# Minibinder replacements against YtcD

The target is YtcD, a putative HTH-type transcriptional regulator from Streptomyces, or possibly one domain of it: MAHRRHDPNVCGVTAAIAVIEGKWKTTLLWLLESGPHRPAELRRKAPGLTEKVLTQALREMEADGLVDRRVYDVLPLKTEYALTAFGRELAEALSPLSDWGHRRLDRLAGPEAAVRTAS

The starting design is a 90-residue minibinder: MKSNKEIIFELLDELKEEYKDNKKIIKMLNKLKKLIEVNFKSNEYLDIVEQRVQVGINMISDEIKKKKSQEKLKEIYKAFMEEYKKKKSQ

Predicted complex (target, then binder):
């Protein structure tokens, strides 16, 4: 069962976190930022990502409006996934969060580590 | 003799200069650089960092054409994996 997007008590941050939960969804967003991909291309670029896990993650991302499944009318049939405009908005929204995360990592490294890396 | 850290960041800078007019490749290289910097700052996220470095390497490899650039990318990955393995064994 997908998460509860229609719960009136869910705040925007909680709703956003719910759609990126799991090991692979933020990695898939990153891969798809570079353009459409076939499932085999996604698996090749992300070692350790199984077909079953990829298929489930892509279905969830499609249900959340983050990706579109494209089937080309050529033989042999070709299926690709691409970010929707909404999915691209989410990927862009994650950038300042990533920046904040990097600053947190700097704080965990401590003053001596920070001085060493600055020199 | 250069450390693995020096090797990685010198080669990343060389690739950034080589592809400076290609915004897509530069964005990928900047993300890869940030990921590798996490490895040198903290041991807390070793497995996640390693996984994402592999993804970044593969993304860039698909975009670059020149054999010399591919060899630089492989050398970056080799030096990174050497450091990752040392940290895992600690």
């Amino acid at each position: 069962m997908a998460h509860r997007r229609h719960d009136p008590n869910v705040c925007g941050v909680t709703a956003a976190i719910a759609v990126i939960e799991g090991k692979w969804k933020t990695t898939l967003l990153w891969l798809l930022e570079s353009g459409p991909h076939r499932p085999a291309e996604l698996r090749r670029k992300a070692p350790g990502l199984t077909e079953k896990v990829l298929t489930q993650a892509l279905r969830e991302m499609e249900a959340d409006g983050l990706v579109d499944r494209r089937v080309y009318d050529v033989l042999p049939l070709k299926t690709e996934y691409a970010l929707t405009a909404f999915g691209r908005e989410l990927a862009e929204a994650l950038s300042p969060l990533s920046d904040w995360g990097h600053r947190r990592l700097d704080r965990l490294a401590g003053p001596e580590a920070a001085v060493r890396t600055a020199s | 003799m250069k450390s693995n850290k020096e090797i990685i960041f010198e080669l990343l800078d060389e690739l950034k200069e080589e592809y400076k007019d290609n915004k897509k490749i530069i964005k990928m290289l900047n993300k890869l650089k940030k990921l590798i910097e996490v490895n040198f700052k903290s041991n807390e996220y070793l497995d996640i960092v390693e996984q994402r470095v592999q993804v970044g390497i593969n993304m860039i490899s698909d975009e670059i054409k020149k054999k010399k650039s591919q060899e630089k990318l492989k050398e970056i990955y080799k030096a990174f994996m050497e450091e990752y393995k040392k940290k895992k064994s600690q």

The site on the target mixes nonpolar side chains, including Trp24, Trp30, Leu31, Pro47, Leu105 and Val115, with polar Thr27, Ser34 and His102. Its charges include acidic Glu33 and Asp106 and basic Arg44, Lys45 and Arg116.

All structures and outcomes here are computed, with nothing measured by experiment. Replacements are always in the binder, and each mutant is built on and compared with the reference, the best design so far. The first reference is the starting design, which cannot be placed reliably on the target.

## 1. Arg52→Lys

Here is what Arg52→Lys does to this binder: it lowers predicted affinity. This helix 3 position keeps its positive charge, and neither version has a dependable pose, so contacts cannot explain the drop.

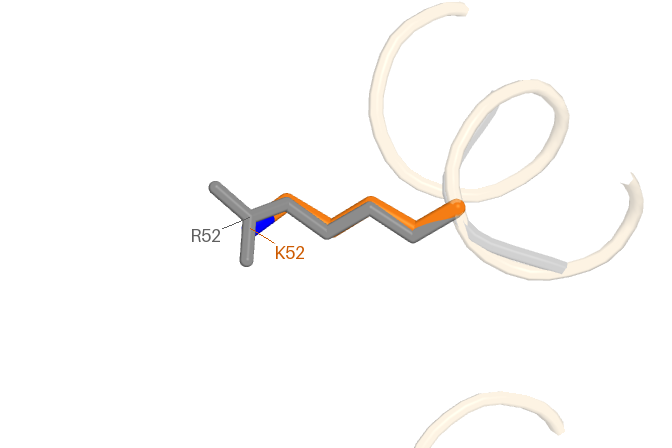
Arg52→Lys, with the old binder laid onto the new pose, the old side chain gray and the new orange; target residues, blue in close-ups, are too distant to draw. Each close-up shows one of several predicted models, with close polar atoms joined by dashes; only those that persist from model to model count as bonds in the text.

## 2. Asn43→Asp, Ile48→Gln, Gln51→Met

Assessed against the target, the mutant with Asn43→Asp, Ile48→Gln and Gln51→Met shows a predicted loss in affinity. A loop gains a negative charge, while two helix 3 positions trade polar and nonpolar character. The placement stays uncertain, leaving the cause open.

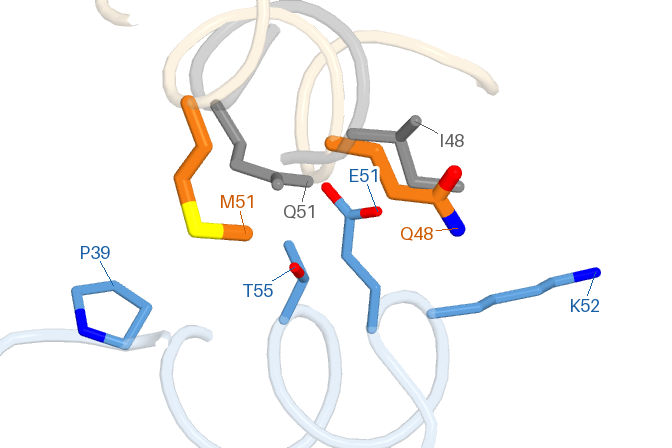
Gln51→Met and Ile48→Gln with target Pro39, Glu51, Lys52 and Thr55, the old binder laid onto the new pose.

## 3. Lys5→Thr, Lys41→Leu, Gln54→Tyr

As far as predicted binding goes, combining Lys5→Thr, Lys41→Leu and Gln54→Tyr is detrimental. Helices 1 and 2 each lose a positive charge and helix 3 gains an aromatic ring, but there is still no trustworthy interface to interpret.

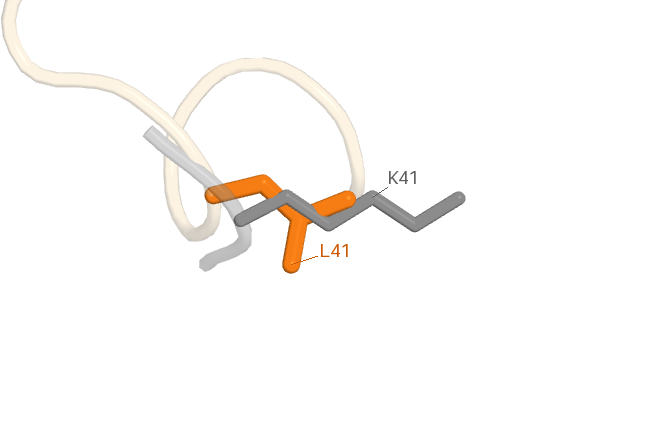
Lys41→Leu, the old binder laid onto the new pose, with no target residue close enough to draw.

## 4. Leu35→His, Glu50→Gln, Arg52→Gln

Built from the reference with Leu35→His, Glu50→Gln and Arg52→Gln, this mutant is predicted to be by far the stronger binder. A well-defined pose appears: binder His35 in helix 2 and Gln52 in helix 3 lie against target Trp30, and Gln52 hydrogen-bonds to target Thr27. Binder Gln50 makes no lasting contact.

A neutral amide may suit this patch better than arginine or lysine, although no single replacement can be credited. The mutant becomes the reference.

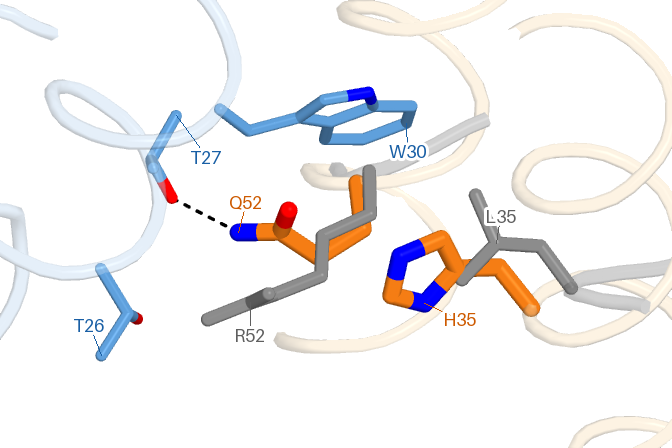
Arg52→Gln and Leu35→His with target Thr26, Thr27 and Trp30.

## 5. Lys31→Pro

In predicted binding, Lys31→Pro falls far short of the reference. Binder Lys31 rests on target Trp30 and forms a salt bridge with target Glu33, whereas the mutant has no reliable pose. Proline lacks both the charge and a backbone NH, so it probably distorts helix 2 as well as removing that pairing.

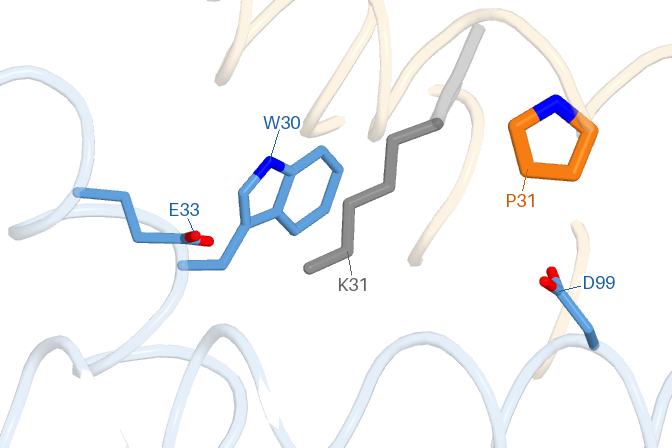
Lys31→Pro with target Trp30, Glu33 and Asp99, the mutant laid onto the earlier design's pose.

## 6. Lys33→Glu

With Lys33→Glu, the binder is expected to bind more tightly. The lysine in helix 2 has no steady partner, but glutamate forms a salt bridge with target Arg116. That pairing apparently outweighs the loss of the bridge between binder Lys34 and target Asp99. The replacement is carried forward.

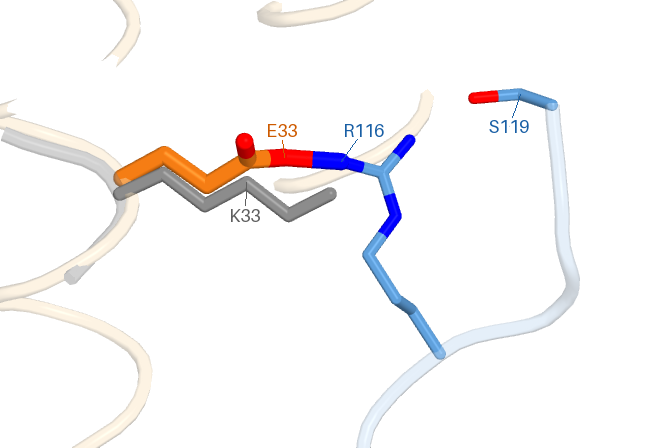
Lys33→Glu with target Arg116 and Ser119.

## 7. Lys16→Glu, Tyr45→Leu, Gln52→Leu

Together, Lys16→Glu, Tyr45→Leu and Gln52→Leu sharply lower predicted affinity, and the pose becomes uncertain. In the reference, binder Lys16 sits near the like charge of target Arg116, loop residue Tyr45 touches target Leu105, and Gln52 hydrogen-bonds to target Thr27. Reversing the charge looks helpful in principle, so suspicion falls on the leucines, which supply neither the ring nor the hydrogen bond.

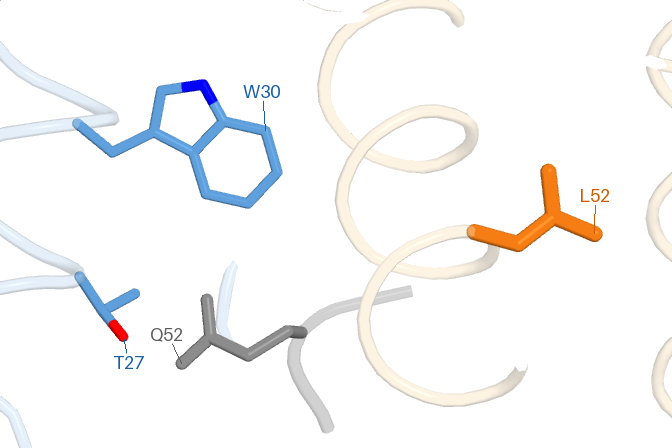
Gln52→Leu with target Thr27 and Trp30, the mutant laid onto the earlier design's pose.

## 8. Lys24→Pro, Glu33→Asp, Phe40→His

The mutant carrying Lys24→Pro, Glu33→Asp and Phe40→His shows a computed loss in affinity. All three lie in helix 2. Binder Asp33 keeps the bridge to target Arg116, and His40 gains contact with target Val115. Proline, however, gives up the lysine's packing and hydrogen bond at target Ser34, a plausible cause of the loss.

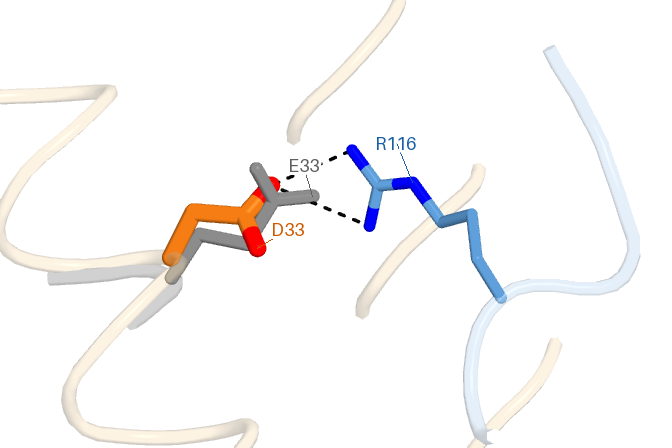
Glu33→Asp with target Arg116.

## 9. Lys5→Ile, Phe40→Leu, Gln54→Ile

For modelled binding, the set Lys5→Ile, Phe40→Leu and Gln54→Ile is highly detrimental. Binder position 5 loses touch with target Val115, position 40 remains unengaged, and position 54 stays against target Pro47. Elsewhere, binder Val38 meets target His102, but binder Gln52 no longer bonds to target Thr27. The lost contacts may matter more than the new one.

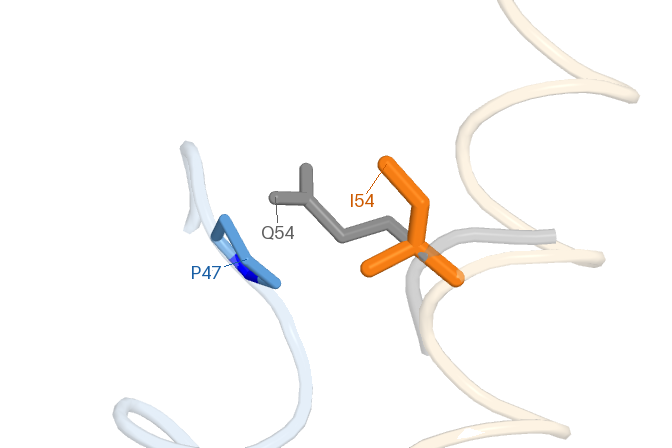
Gln54→Ile with target Pro47.

## 10. Gln54→Trp, Asp62→Trp

Introducing Gln54→Trp and Asp62→Trp into the reference gives a much weaker predicted binder, with no dependable placement. Beforehand, binder Gln54 touches target Pro47, and binder Asp62 forms salt bridges with target Arg44 and Lys45. The tryptophans remove that negative charge and may also crowd this face of helix 3.

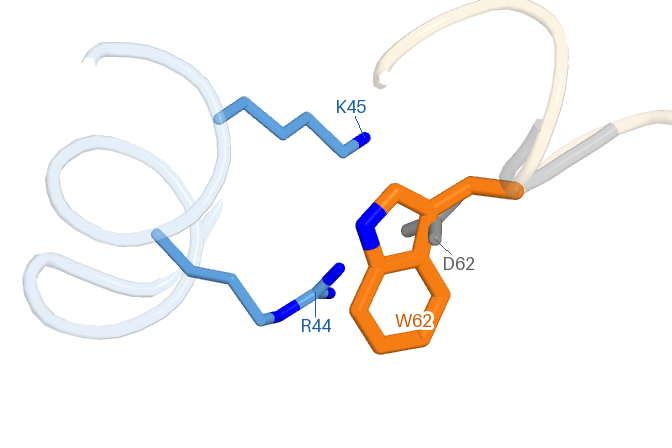
Asp62→Trp with target Arg44 and Lys45, the mutant laid onto the earlier design's pose.

## 11. Glu33→Asp, Phe40→Tyr, Gly56→Leu

The set Glu33→Asp, Phe40→Tyr and Gly56→Leu is predicted to underperform the reference by a wide margin. Binder Asp33 still pairs with target Arg116, and Tyr40 grazes target Val115. Leu56 presses on target Trp30, which glycine only brushes.

Binder Gln52 also gains contact with that ring but loses its bond to target Thr27, while binder Lys31 and Val55 come away from the ring. This suggests that bulk at position 56 disturbs the surrounding fit.

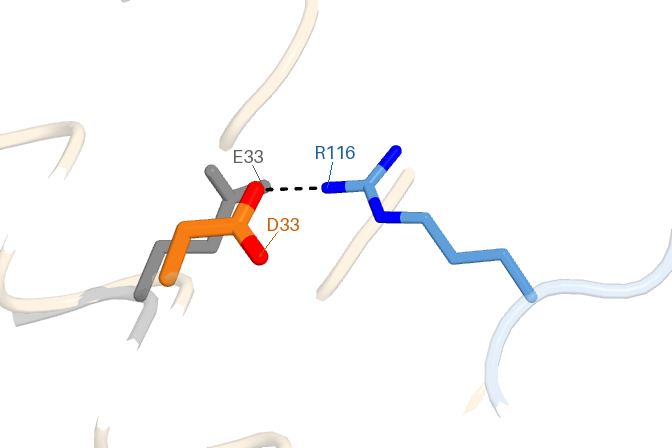
Glu33→Asp with target Arg116.

## 12. Lys41→Arg, Gln54→His

With Lys41→Arg and Gln54→His, binding is expected to be less tight. Binder Arg41 retains the salt bridge to target Asp106, packs against it and target Val115, and hydrogen-bonds to target His102. Binder His54 stays on target Pro47, and binder Lys34 regains its bridge to target Asp99. These richer contacts do not explain the decline.

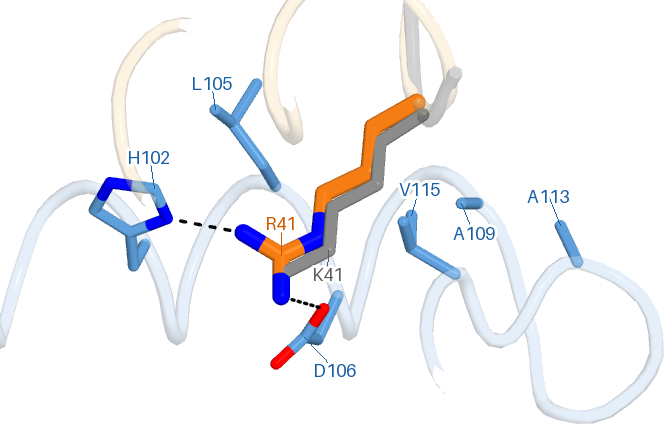
Lys41→Arg with target His102, Leu105, Asp106, Ala109, Ala113 and Val115.

## 13. Lys31→Val

The effect of Lys31→Val is to lower predicted affinity. Valine still touches target Trp30 but cannot pair with target Glu33, and binder Gln52 loses its bond to target Thr27. Taken with the proline result, this suggests that a long, flexible, helix-friendly side chain suits position 31.

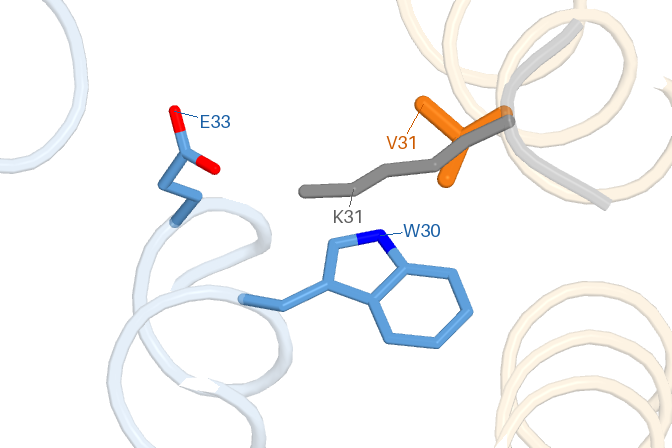
Lys31→Val with target Trp30 and Glu33.

## 14. Met28→Ile, Phe40→Tyr

Assessed against the target, Met28→Ile with Phe40→Tyr brings a predicted gain in affinity. Binder Ile28 lightly touches target Trp30 and Ser34, where methionine brushes only the serine. Tyr40 settles against target Val115, which phenylalanine does not steadily reach. Binder Lys31 loses its bridge to target Glu33, so that pairing seems dispensable.

Better packing along helix 2 may explain the gain, though neither replacement is isolated. Both enter the reference.

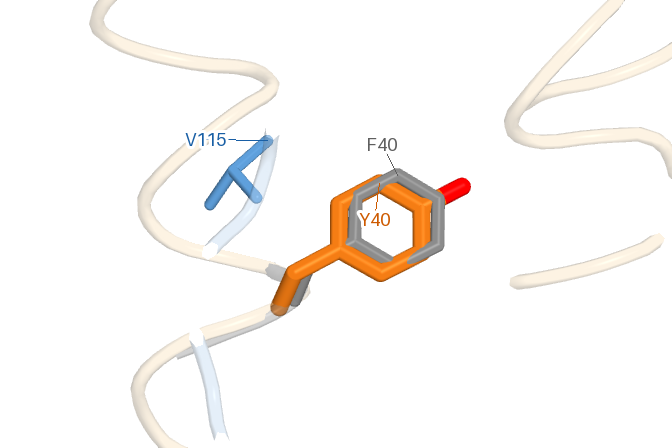
Phe40→Tyr with target Val115.

## 15. Glu37→Leu, Asp62→Val

As far as computed binding goes, Glu37→Leu with Asp62→Val is strongly detrimental. Binder Val62 still touches target Lys45, but the salt bridges to it and target Arg44 disappear. Binder position 37 trades packing on target Val115 for a glancing contact with target Arg116, and binder Lys5, Phe9 and Tyr40 also leave that valine. Damage at either patch could be responsible.

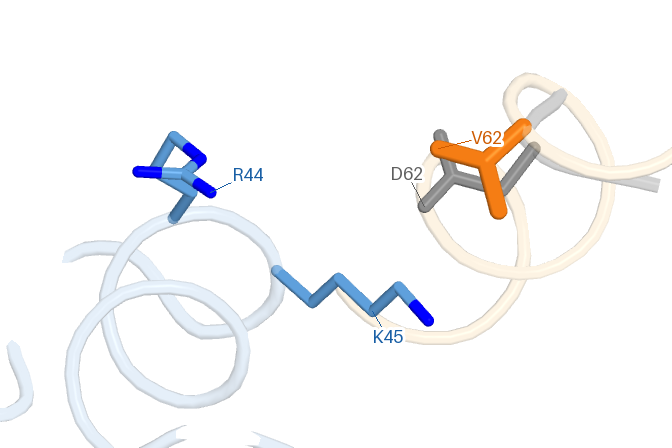
Asp62→Val with target Arg44 and Lys45.

## 16. Ile64→Val, Lys66→Asp

Made from the reference, the Ile64→Val and Lys66→Asp mutant is predicted to be the weaker binder. Neither loop position holds a target contact before or after, so the interface offers no direct explanation.

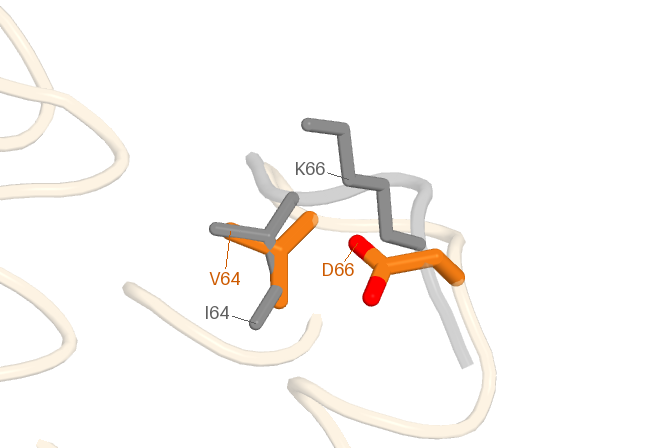
Ile64→Val and Lys66→Asp, with no target residue near enough to draw.

## 17. Asn43→Asp, Gln51→Ile

The pair Asn43→Asp and Gln51→Ile roughly matches the reference in predicted binding. Binder loop position 43 has no steady partner either way, and isoleucine lies against target Trp24 as glutamine does. That ring appears to accept either side chain. The reference stays unchanged.

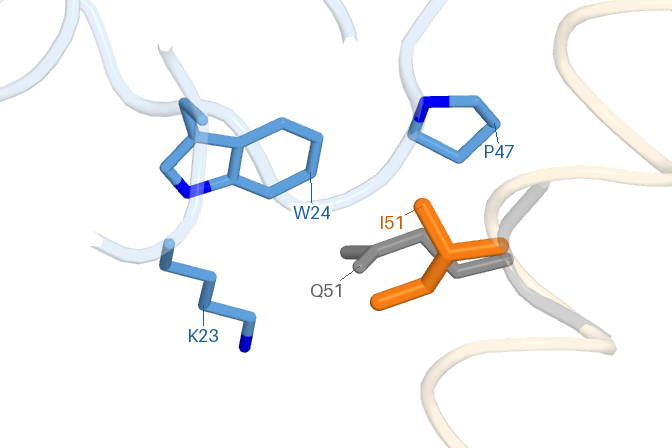
Gln51→Ile with target Lys23, Trp24 and Pro47.

## 18. Gln51→Ile, Lys66→Asp

With Gln51→Ile and Lys66→Asp, the binder is expected to bind less tightly. Binder position 51 again stays on target Trp24, and position 66 remains without a partner. Comparison with mutants 16 and 17 points to Lys66→Asp as the likely cost, perhaps through loop shape or overall charge.

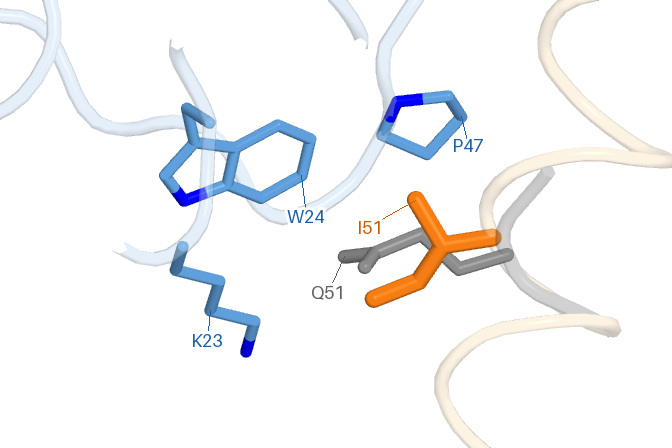
Gln51→Ile with target Lys23, Trp24 and Pro47.

## The resulting design

The best design overall is mutant 14: MKSNKEIIFELLDELKEEYKDNKKIIKILNKLEKHIEVNYKSNEYLDIVQQQVQVGINMISDEIKKKKSQEKLKEIYKAFMEEYKKKKSQ

It carries Met28→Ile, Lys33→Glu, Leu35→His, Phe40→Tyr, Glu50→Gln and Arg52→Gln. It is predicted to bind far better than the starting design, with a confidently modelled interface.

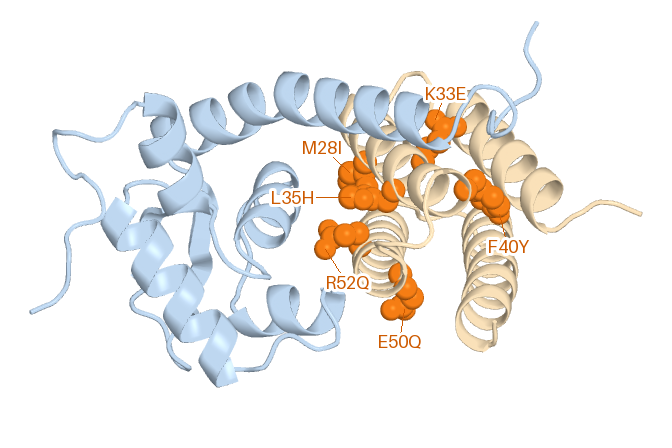
The whole final complex, with the target pale blue, the binder pale orange and side chains that differ from the start as orange spheres.

## What this target wants from a binder

The predictions favor a close fit around target Trp30, supplied by binder Lys31, His35, Val55 and Met59. Position 31 appears to want a long, flexible side chain, position 56 a very small one, and position 52 a neutral hydrogen-bonding partner for target Thr27. Every mutant that loses this bond fares worse.

They also favor acids opposite the target's basic residues: binder Asp62 against target Arg44 and Lys45, and binder Asp13 and Glu33 against target Arg116. Conversely, binder Lys27 and Lys41 pair with target Glu33 and Asp106, respectively. Target Val115 is best met by aromatic rings and long side chains, here binder Lys5, Phe9, Glu37, Tyr40 and Lys41.

The predictions argue against proline in helix 2, bulk at position 56, nonpolar residues at 52 or 62, and an acid at 66, though most of these lessons rest on combined replacements. Added contacts alone are a poor guide, especially when they displace existing ones.